# Mutating a minibinder against 6-carboxy-5,6,7,8-tetrahydropterin synthase

Target sequence: MFVLKIVTDFASAHSLREYPGDCSRLHGHNWQVEMMVAARKLNSNGIAIDFREIKKQTKVVVKRLDHQYLNEIAPFDKLNPTAENIAKYFFDEVGQLINTNDVKVKKVTIWETPRASVTYSQGDL

Starting binder sequence: GPQLLFLEILRRMAPSKRKRFAREVLEAIEAGTASADPGYEGDPEFRREQAEVAREMRRVLAQ

In silico complex, binder last:
């Protein structure tokens, strides 16, 4: 089993519905996305999956959110755009783009600031 | 800087949503909560950019 990690980022604004305090008001983040992909096999060149392919497909999802007010775009027009929900969104959407029998998105970490992050996985971390 | 993100978002959003967004940005600036990193608030460039953002959001609300 090989676990590959890529890191990318985007900038967006969000507000948190029905959350008490000043943190619920509109504010911006430079979000960092860590995508961890598990691969069972190597190809004939000794490569599990190209890092550039993982980054390319992650950026497809990033482009939907980058420089947006998240509360105005699906699914965050209905789902609260929390770091938790953003992490799950990347997990599900990137998984739809890259998952095969031998290659699976394992977990996604979203850094809301350089000091605070949330990790989503469907199994034990 | 990080405050100028709000100007880019404004430019990309549907015109019908701009007044609501502008109001929310101004409220966050006035409450001191528009930045995710409070270390920026002592920076003169941050303050200058924030003033520029606030001026533009007021202009949008006046239309």
């Amino acid at each position: 089993m090989f676990v590959l990690k890529i890191v990318t980022d985007f900038a967006s604004a969000h507000s948190l519905r029905e959350y008490p305090g000043d943190c619920s008001r509109l504010h911006g983040h430079n979000w960092q996305v860590e995508m961890m992909v598990a691969a069972r096999k190597l190809n004939s060149n000794g490569i599990a999956i190209d890092f550039r392919e993982i980054k390319k497909q992650t950026k497809v999802v990033v482009k939907r959110l980058d420089h947006q007010y998240l509360n105005e775009i699906a699914p965050f027009d209905k789902l609260n755009p929390t770091a938790e929900n953003i992490a799950k969104y990347f997990f599900d959407e990137v998984g739809q783009l890259i998952n095969t029998n031998d290659v699976k998105v394992k977990k996604v970490t979203i850094w809301e600031t350089p000091r605070a992050s949330v990790t989503y996985s469907q199994g034990d971390l | 800087g990080p405050q100028l993100l709000f100007l880019e978002i404004l430019r990309r959003m549907a015109p019908s949503k701009r007044k609501r967004f502008a109001r929310e940005v101004l409220e966050a600036i006035e409450a001191g909560t528009a930045s995710a990193d409070p270390g920026y608030e002592g920076d003169p460039e941050f303050r200058r950019e924030q003033a520029e953002v606030a001026r533009e959001m007021r202009r949008v609300l006046a239309q």

The target is 6-carboxy-5,6,7,8-tetrahydropterin synthase from Gammaproteobacteria. The site includes its strand residues A11–A13 and H27–N30, loop residues R25, L26 and D66–Y69, and helical residues D22 and E72. The 63-residue binder faces them with two helices and a loop.

All structures and effects on binding here come from computation, not experiment. Each candidate is compared with its parent, the best design so far.

## L5->G and F21->M

What follows from putting glycine in binder helix 1 and methionine in helix 2?

The modelled interface deteriorates sharply. In the parent, L5 rests against target A11, S12 and H67, and F21 against target L26 and Y69. The candidate cannot be placed reliably, perhaps because it gives up nonpolar bulk at both patches.

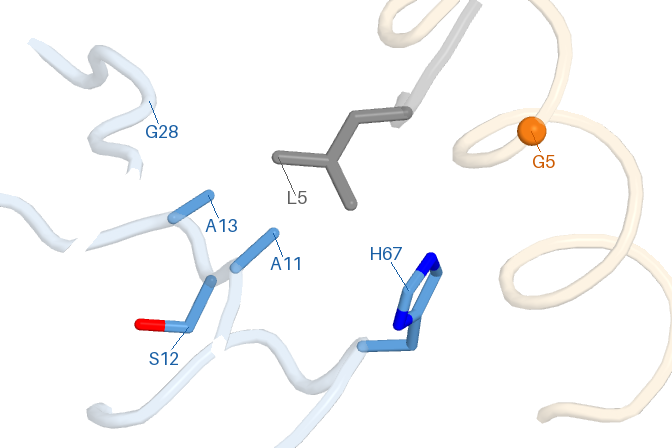
L5->G overlaid on the parent's pose, with the old side chain gray, the new residue orange, and target A11, S12 and H67 blue. Throughout, dashed lines are the polar contacts of just the one model drawn; the text goes by what most predictions agree on, which may be fewer bonds.

## M13->F and F21->V

How does the binder fare with phenylalanine at loop position 13 and valine at 21?

It underperforms badly in silico. Both original residues touch target Y69, and no dependable pose emerges without them. Valine may be too short to replace the ring.

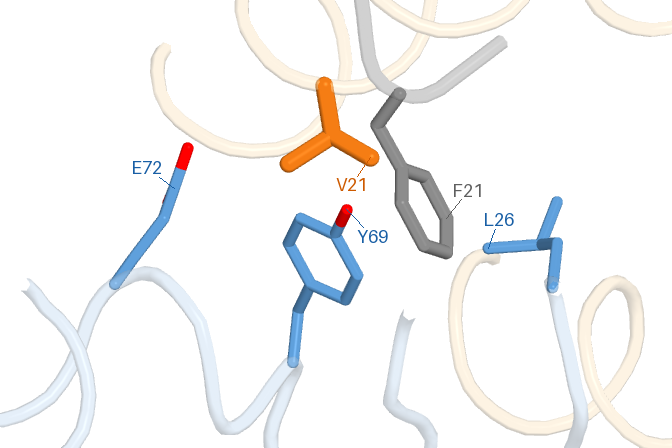
F21->V near target L26, Y69 and E72.

## I9->M and A36->F

What do methionine in helix 1 and phenylalanine at loop position 36 do?

Their predicted effect is negative. Binder M9 keeps target A13, H67 and Q68 but exchanges Y69 for S12. Binder F36 adds target S12 and G28 to alanine's H29 contact. Meanwhile binder L5 and F6 lose their hold on target A11–A13, suggesting that helix 1 shifts.

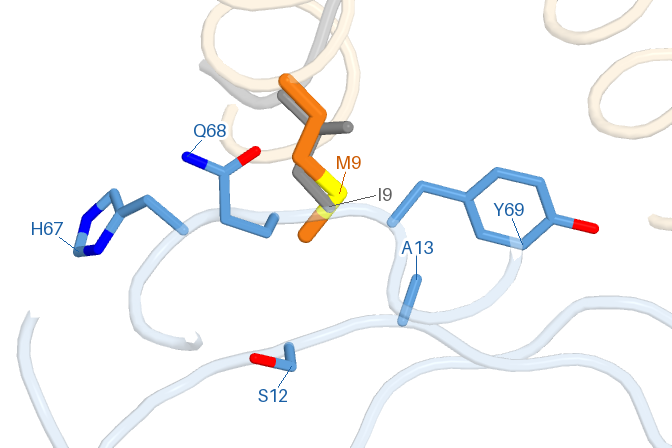
I9->M among target S12, A13 and H67–Y69.

## M13->Y and A36->L

How do tyrosine and leucine compare with these two loop residues?

The pair is computed to be unfavorable. Position 13 leaves target Y69 to hydrogen-bond with E72, and position 36 moves from target H29 to G28. Binder F6 and I9 lose some packing, and binder E24 now lies near target E72, where like charges may repel.

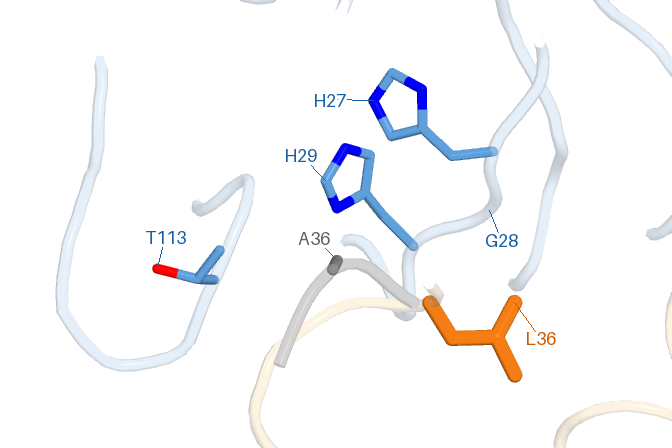
A36->L beside target H27, G28 and H29.

## F21->H and E27->W

What happens when helix 2 receives histidine and tryptophan?

The candidate is predicted to bind far more weakly, and its placement is uncertain. Binder E27 only grazes target R25, whereas F21 lies against target L26 and Y69. A polar histidine may suit that hydrophobic patch poorly, though tryptophan could also contribute.

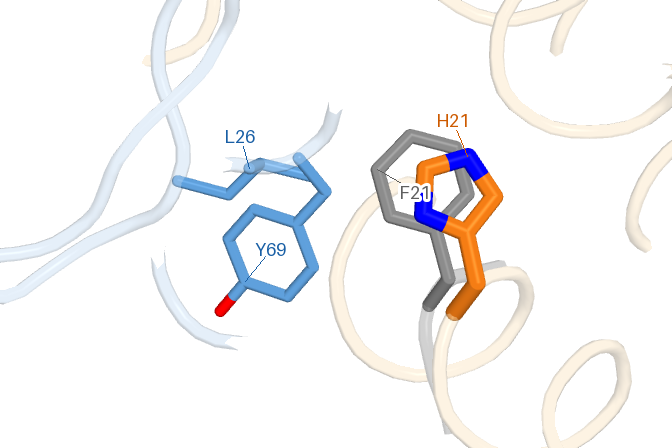
F21->H facing target L26 and Y69.

## A28->S and S35->F

What comes of serine in helix 2 and phenylalanine in the following loop?

The modelled interface improves. Where alanine only brushes target R25 and L26, binder S28 hydrogen-bonds to the L26 backbone. Position 35, previously without a stable partner, now covers target G28, H29 and N30. Either gain may outweigh the contacts lost by binder M13 and A36, with target Y69 and H29 respectively. This candidate becomes the parent.

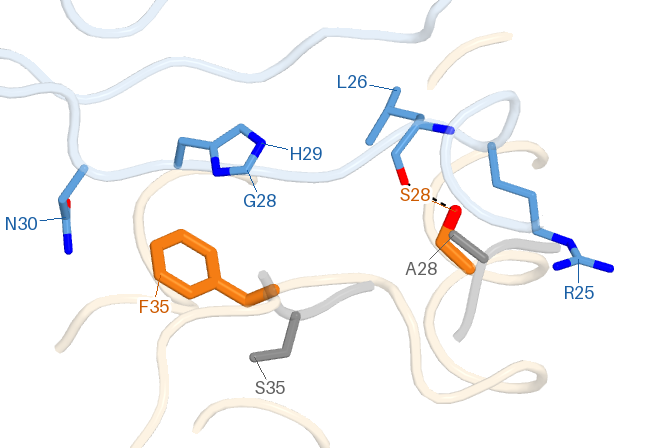
S35->F and A28->S with target R25, L26 and G28–N30.

## F6->H and M13->K

How does the new parent respond to two more polar side chains?

The predicted effect is strongly negative. In helix 1, F6 sits against target A13 and L26–G28, which histidine merely skims. Binder K13 forms a salt bridge with target E72, but binder K17 loses its own, so one charge pair simply replaces another.

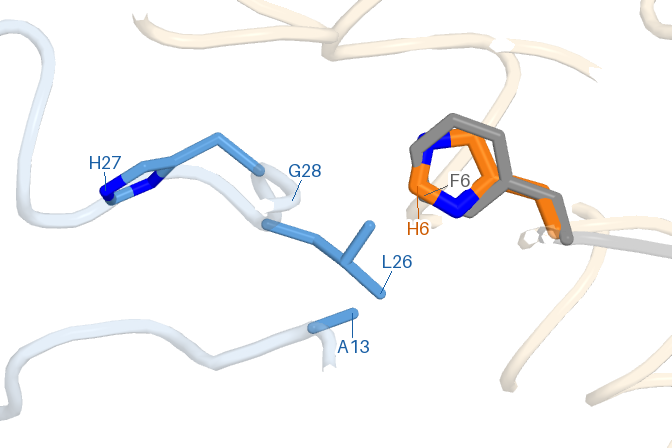
F6->H beside target A13 and L26–G28.

## R12->N and E24->F

What if each helix gives up a charged residue?

The candidate underperforms in silico. Binder R12 lies along target H67 and hydrogen-bonds to the D66 backbone, while the shorter asparagine only bonds to the H67 backbone. Binder F24 touches target S15, R25, L26 and Y69 but cannot make glutamate's hydrogen bond to Y69. Broader packing apparently fails to compensate for the losses.

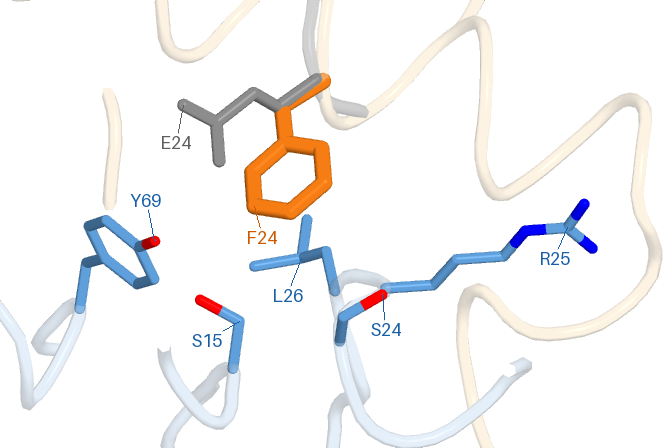
E24->F among target S15, R25, L26 and Y69.

## I9->F and E24->W

What is the effect of a new aromatic residue on each helix?

Binding is predicted to be much weaker, with no trustworthy pose. Binder I9 fits between target A13 and H67–Y69, where a ring may be too bulky. Tryptophan also removes the carboxylate that bonds to target Y69.

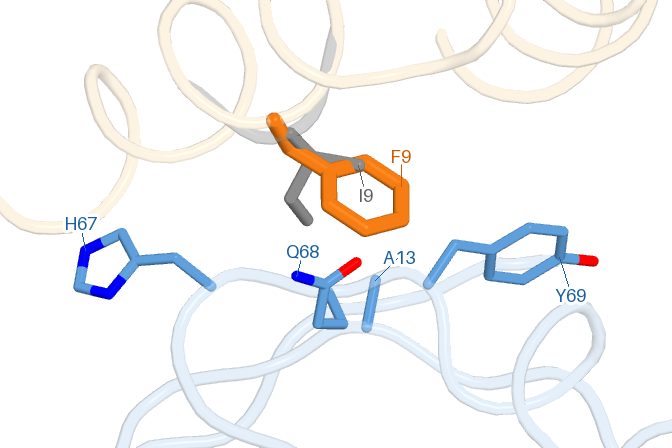
I9->F overlaid on the parent's pose, with target A13 and H67–Y69.

## S28->W and D37->W

How do tryptophans fare in helix 2 and the loop beyond it?

The modelled interface deteriorates. Binder W28 contacts target R25 but forfeits serine's bond to the L26 backbone. Binder W37 leans on target H29 and N30, where aspartate hardly reaches N30 and P114. Binder E24, A31 and T33 all lose packing, possibly displaced by the added bulk.

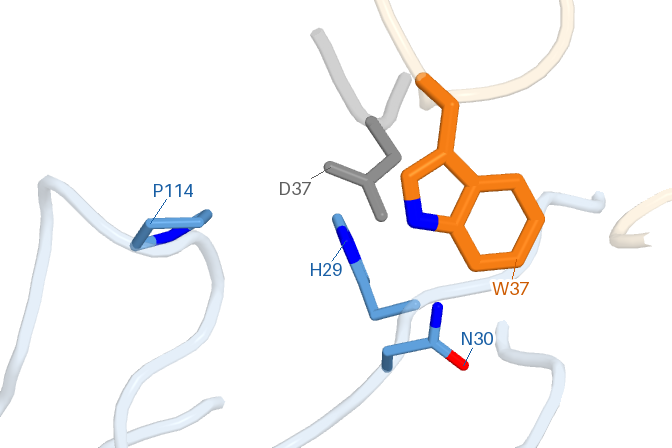
D37->W near target H29, N30 and P114.

## I9->L and T33->W

What results from leucine in helix 1 and tryptophan at loop position 33?

The combination is computed to be highly unfavorable. In the parent, I9 meets target A13 and H67–Y69, and T33 meets target D22. Altered branching or added bulk could disturb these contacts, but there is no reliable pose to inspect.

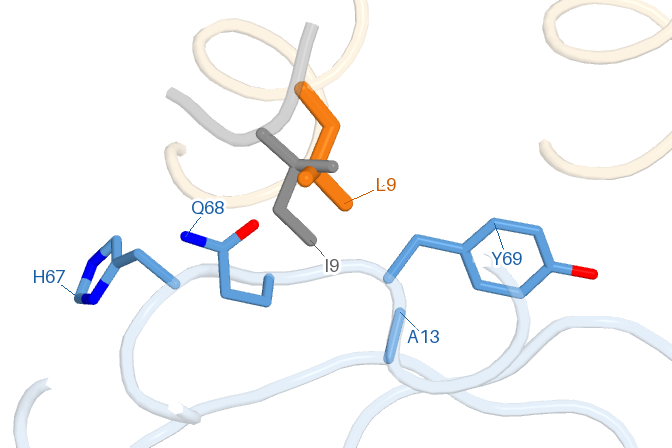
I9->L with target A13 and H67–Y69.

## L5->F and F21->D

What if helix 1 gains a ring and helix 2 trades one for an acid?

The candidate underperforms severely in silico and finds no convincing pose. Phenylalanine may crowd leucine's place by target A11, S12 and H67. Aspartate would put a charge against target L26 and Y69, where shedding its water is probably costly.

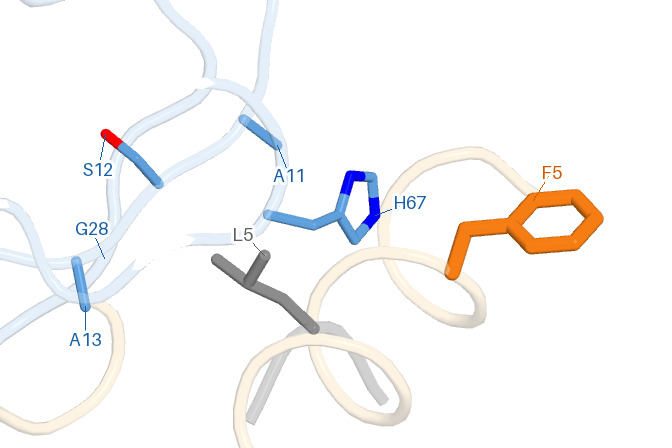
L5->F overlaid on the parent's pose, near target A11, S12 and H67.

## E24->I and A34->Y

How do isoleucine in helix 2 and tyrosine in the loop affect the design?

It is predicted to bind more weakly. Binder I24 touches target L26 and Y69 without glutamate's hydrogen bond. Binder Y34 loses alanine's backbone bond to target G28 and finds no lasting replacement. A new salt bridge from binder R20 to target E72 seems insufficient to offset this.

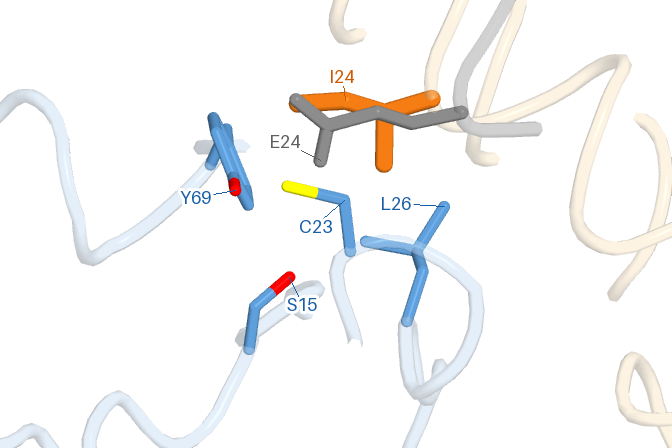
E24->I beside target L26 and Y69.

## L5->V and E8->R

What do a shorter side chain and a charge reversal do in helix 1?

Together they are computed to be unfavorable. Binder V5 retains target A11 and H67 but loses S12. Binder R8 keeps glutamate's contact with target H67 and adds a hydrogen bond to it. Valine's shorter reach or lower helix propensity may matter, but neither mutation is tested alone.

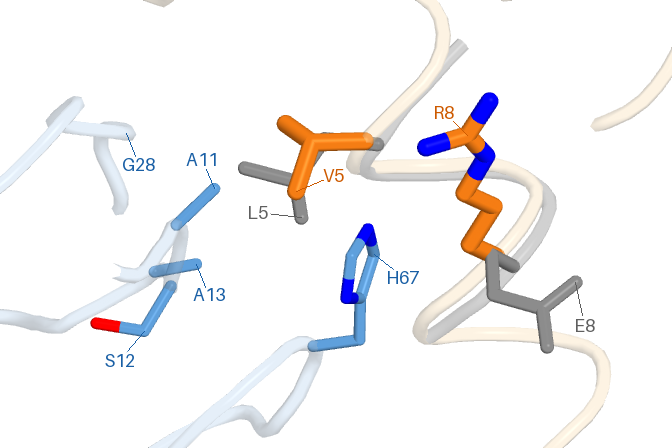
L5->V and E8->R with target A11, S12 and H67.

## E8->Y and S28->A

What happens with tyrosine at position 8 and alanine restored at 28?

The predicted effect is negative. Binder Y8 contacts target H67, as glutamate does. Binder A28 touches target R25 but lacks the hydroxyl that bonds to the L26 backbone, a plausible cause of the decline.

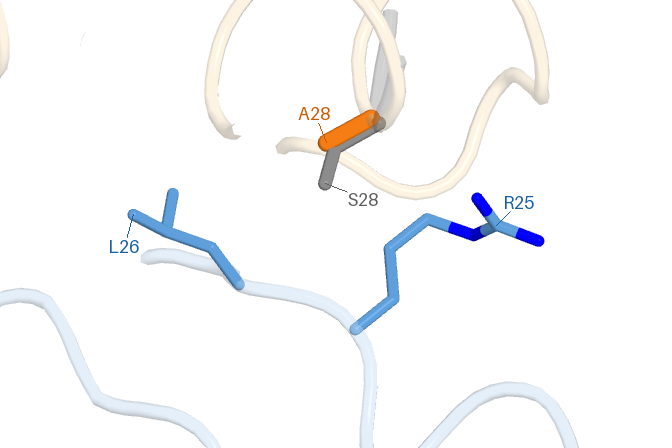
S28->A near target R25 and L26.

## I9->L and A34->H

How does leucine at position 9 fare alongside a loop histidine?

The modelled interface deteriorates greatly, leaving the pose unresolved. The mutations put at risk binder I9's fit against target A13 and H67–Y69, and binder A34's backbone bond to target G28. Their effects cannot be separated.

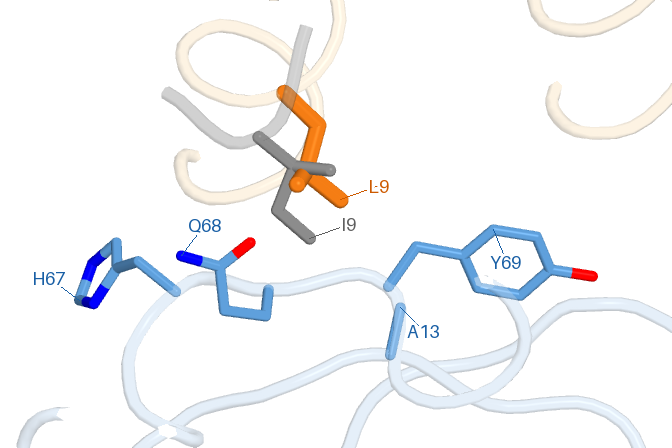
I9->L facing target A13 and H67–Y69.

## Q3->M and T33->V

What follows when polar residues in helix 1 and the loop become nonpolar?

The candidate is predicted to bind far more tightly, and both mutations are kept. Valine replaces threonine's hydroxyl with a methyl, retaining target D22 and adding R25, perhaps along their carbon segments. Binder D37 gains a hydrogen bond to the target N30 backbone, while binder F6 loses target A13. Position 3 has no consistent target contact before or after, so contacts cannot explain any contribution it makes.

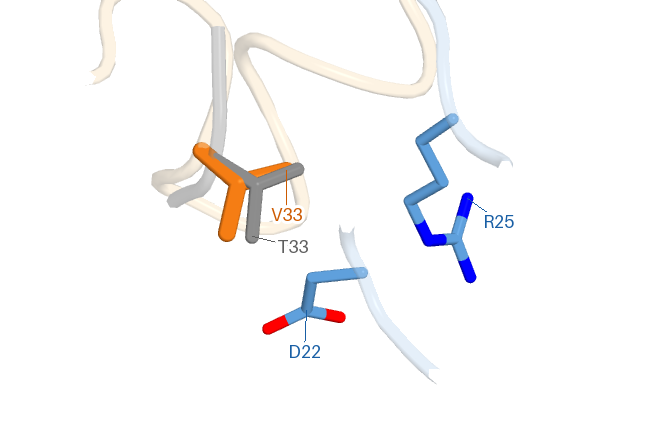
T33->V beside target D22 and R25.

## What this target wants from a binder

The best design overall: GPMLLFLEILRRMAPSKRKRFAREVLESIEAGVAFADPGYEGDPEFRREQAEVAREMRRVLAQ

It carries Q3->M, A28->S, T33->V and S35->F, has a confidently modelled interface, and greatly outperforms the start in silico.

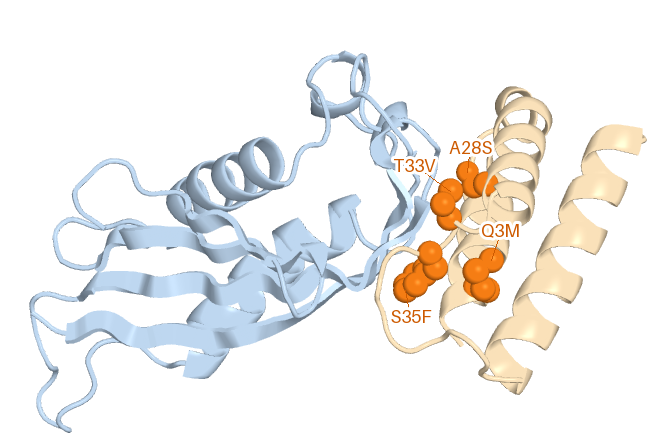
The final complex, with the target pale blue, the binder pale orange and the mutated side chains as orange spheres.

Because the mutations come in pairs, preferences at single positions are inferences. The predictions favor a closely fitted hydrophobic center: binder L5 against target A11, S12 and H67, binder I9 against target H67–Y69, and binder F6, F21 and V25 around target L26.

Around that center, they favor retaining polar partners: binder R12 for the target D66 backbone, K17 for target E72, E24 for target Y69, and a small hydroxyl-bearing residue at 28 for the target L26 backbone. In the binder loop, they favor valine at 33, an aromatic ring at 35 over target G28–N30, and alanines at 34 and 36, whose backbones bond to target G28.

The predictions disfavor candidates that reshape binder L5 or I9, replace F6 or F21 with smaller or more polar residues, enlarge A34 or A36, or trade hydrogen bonds for bulk.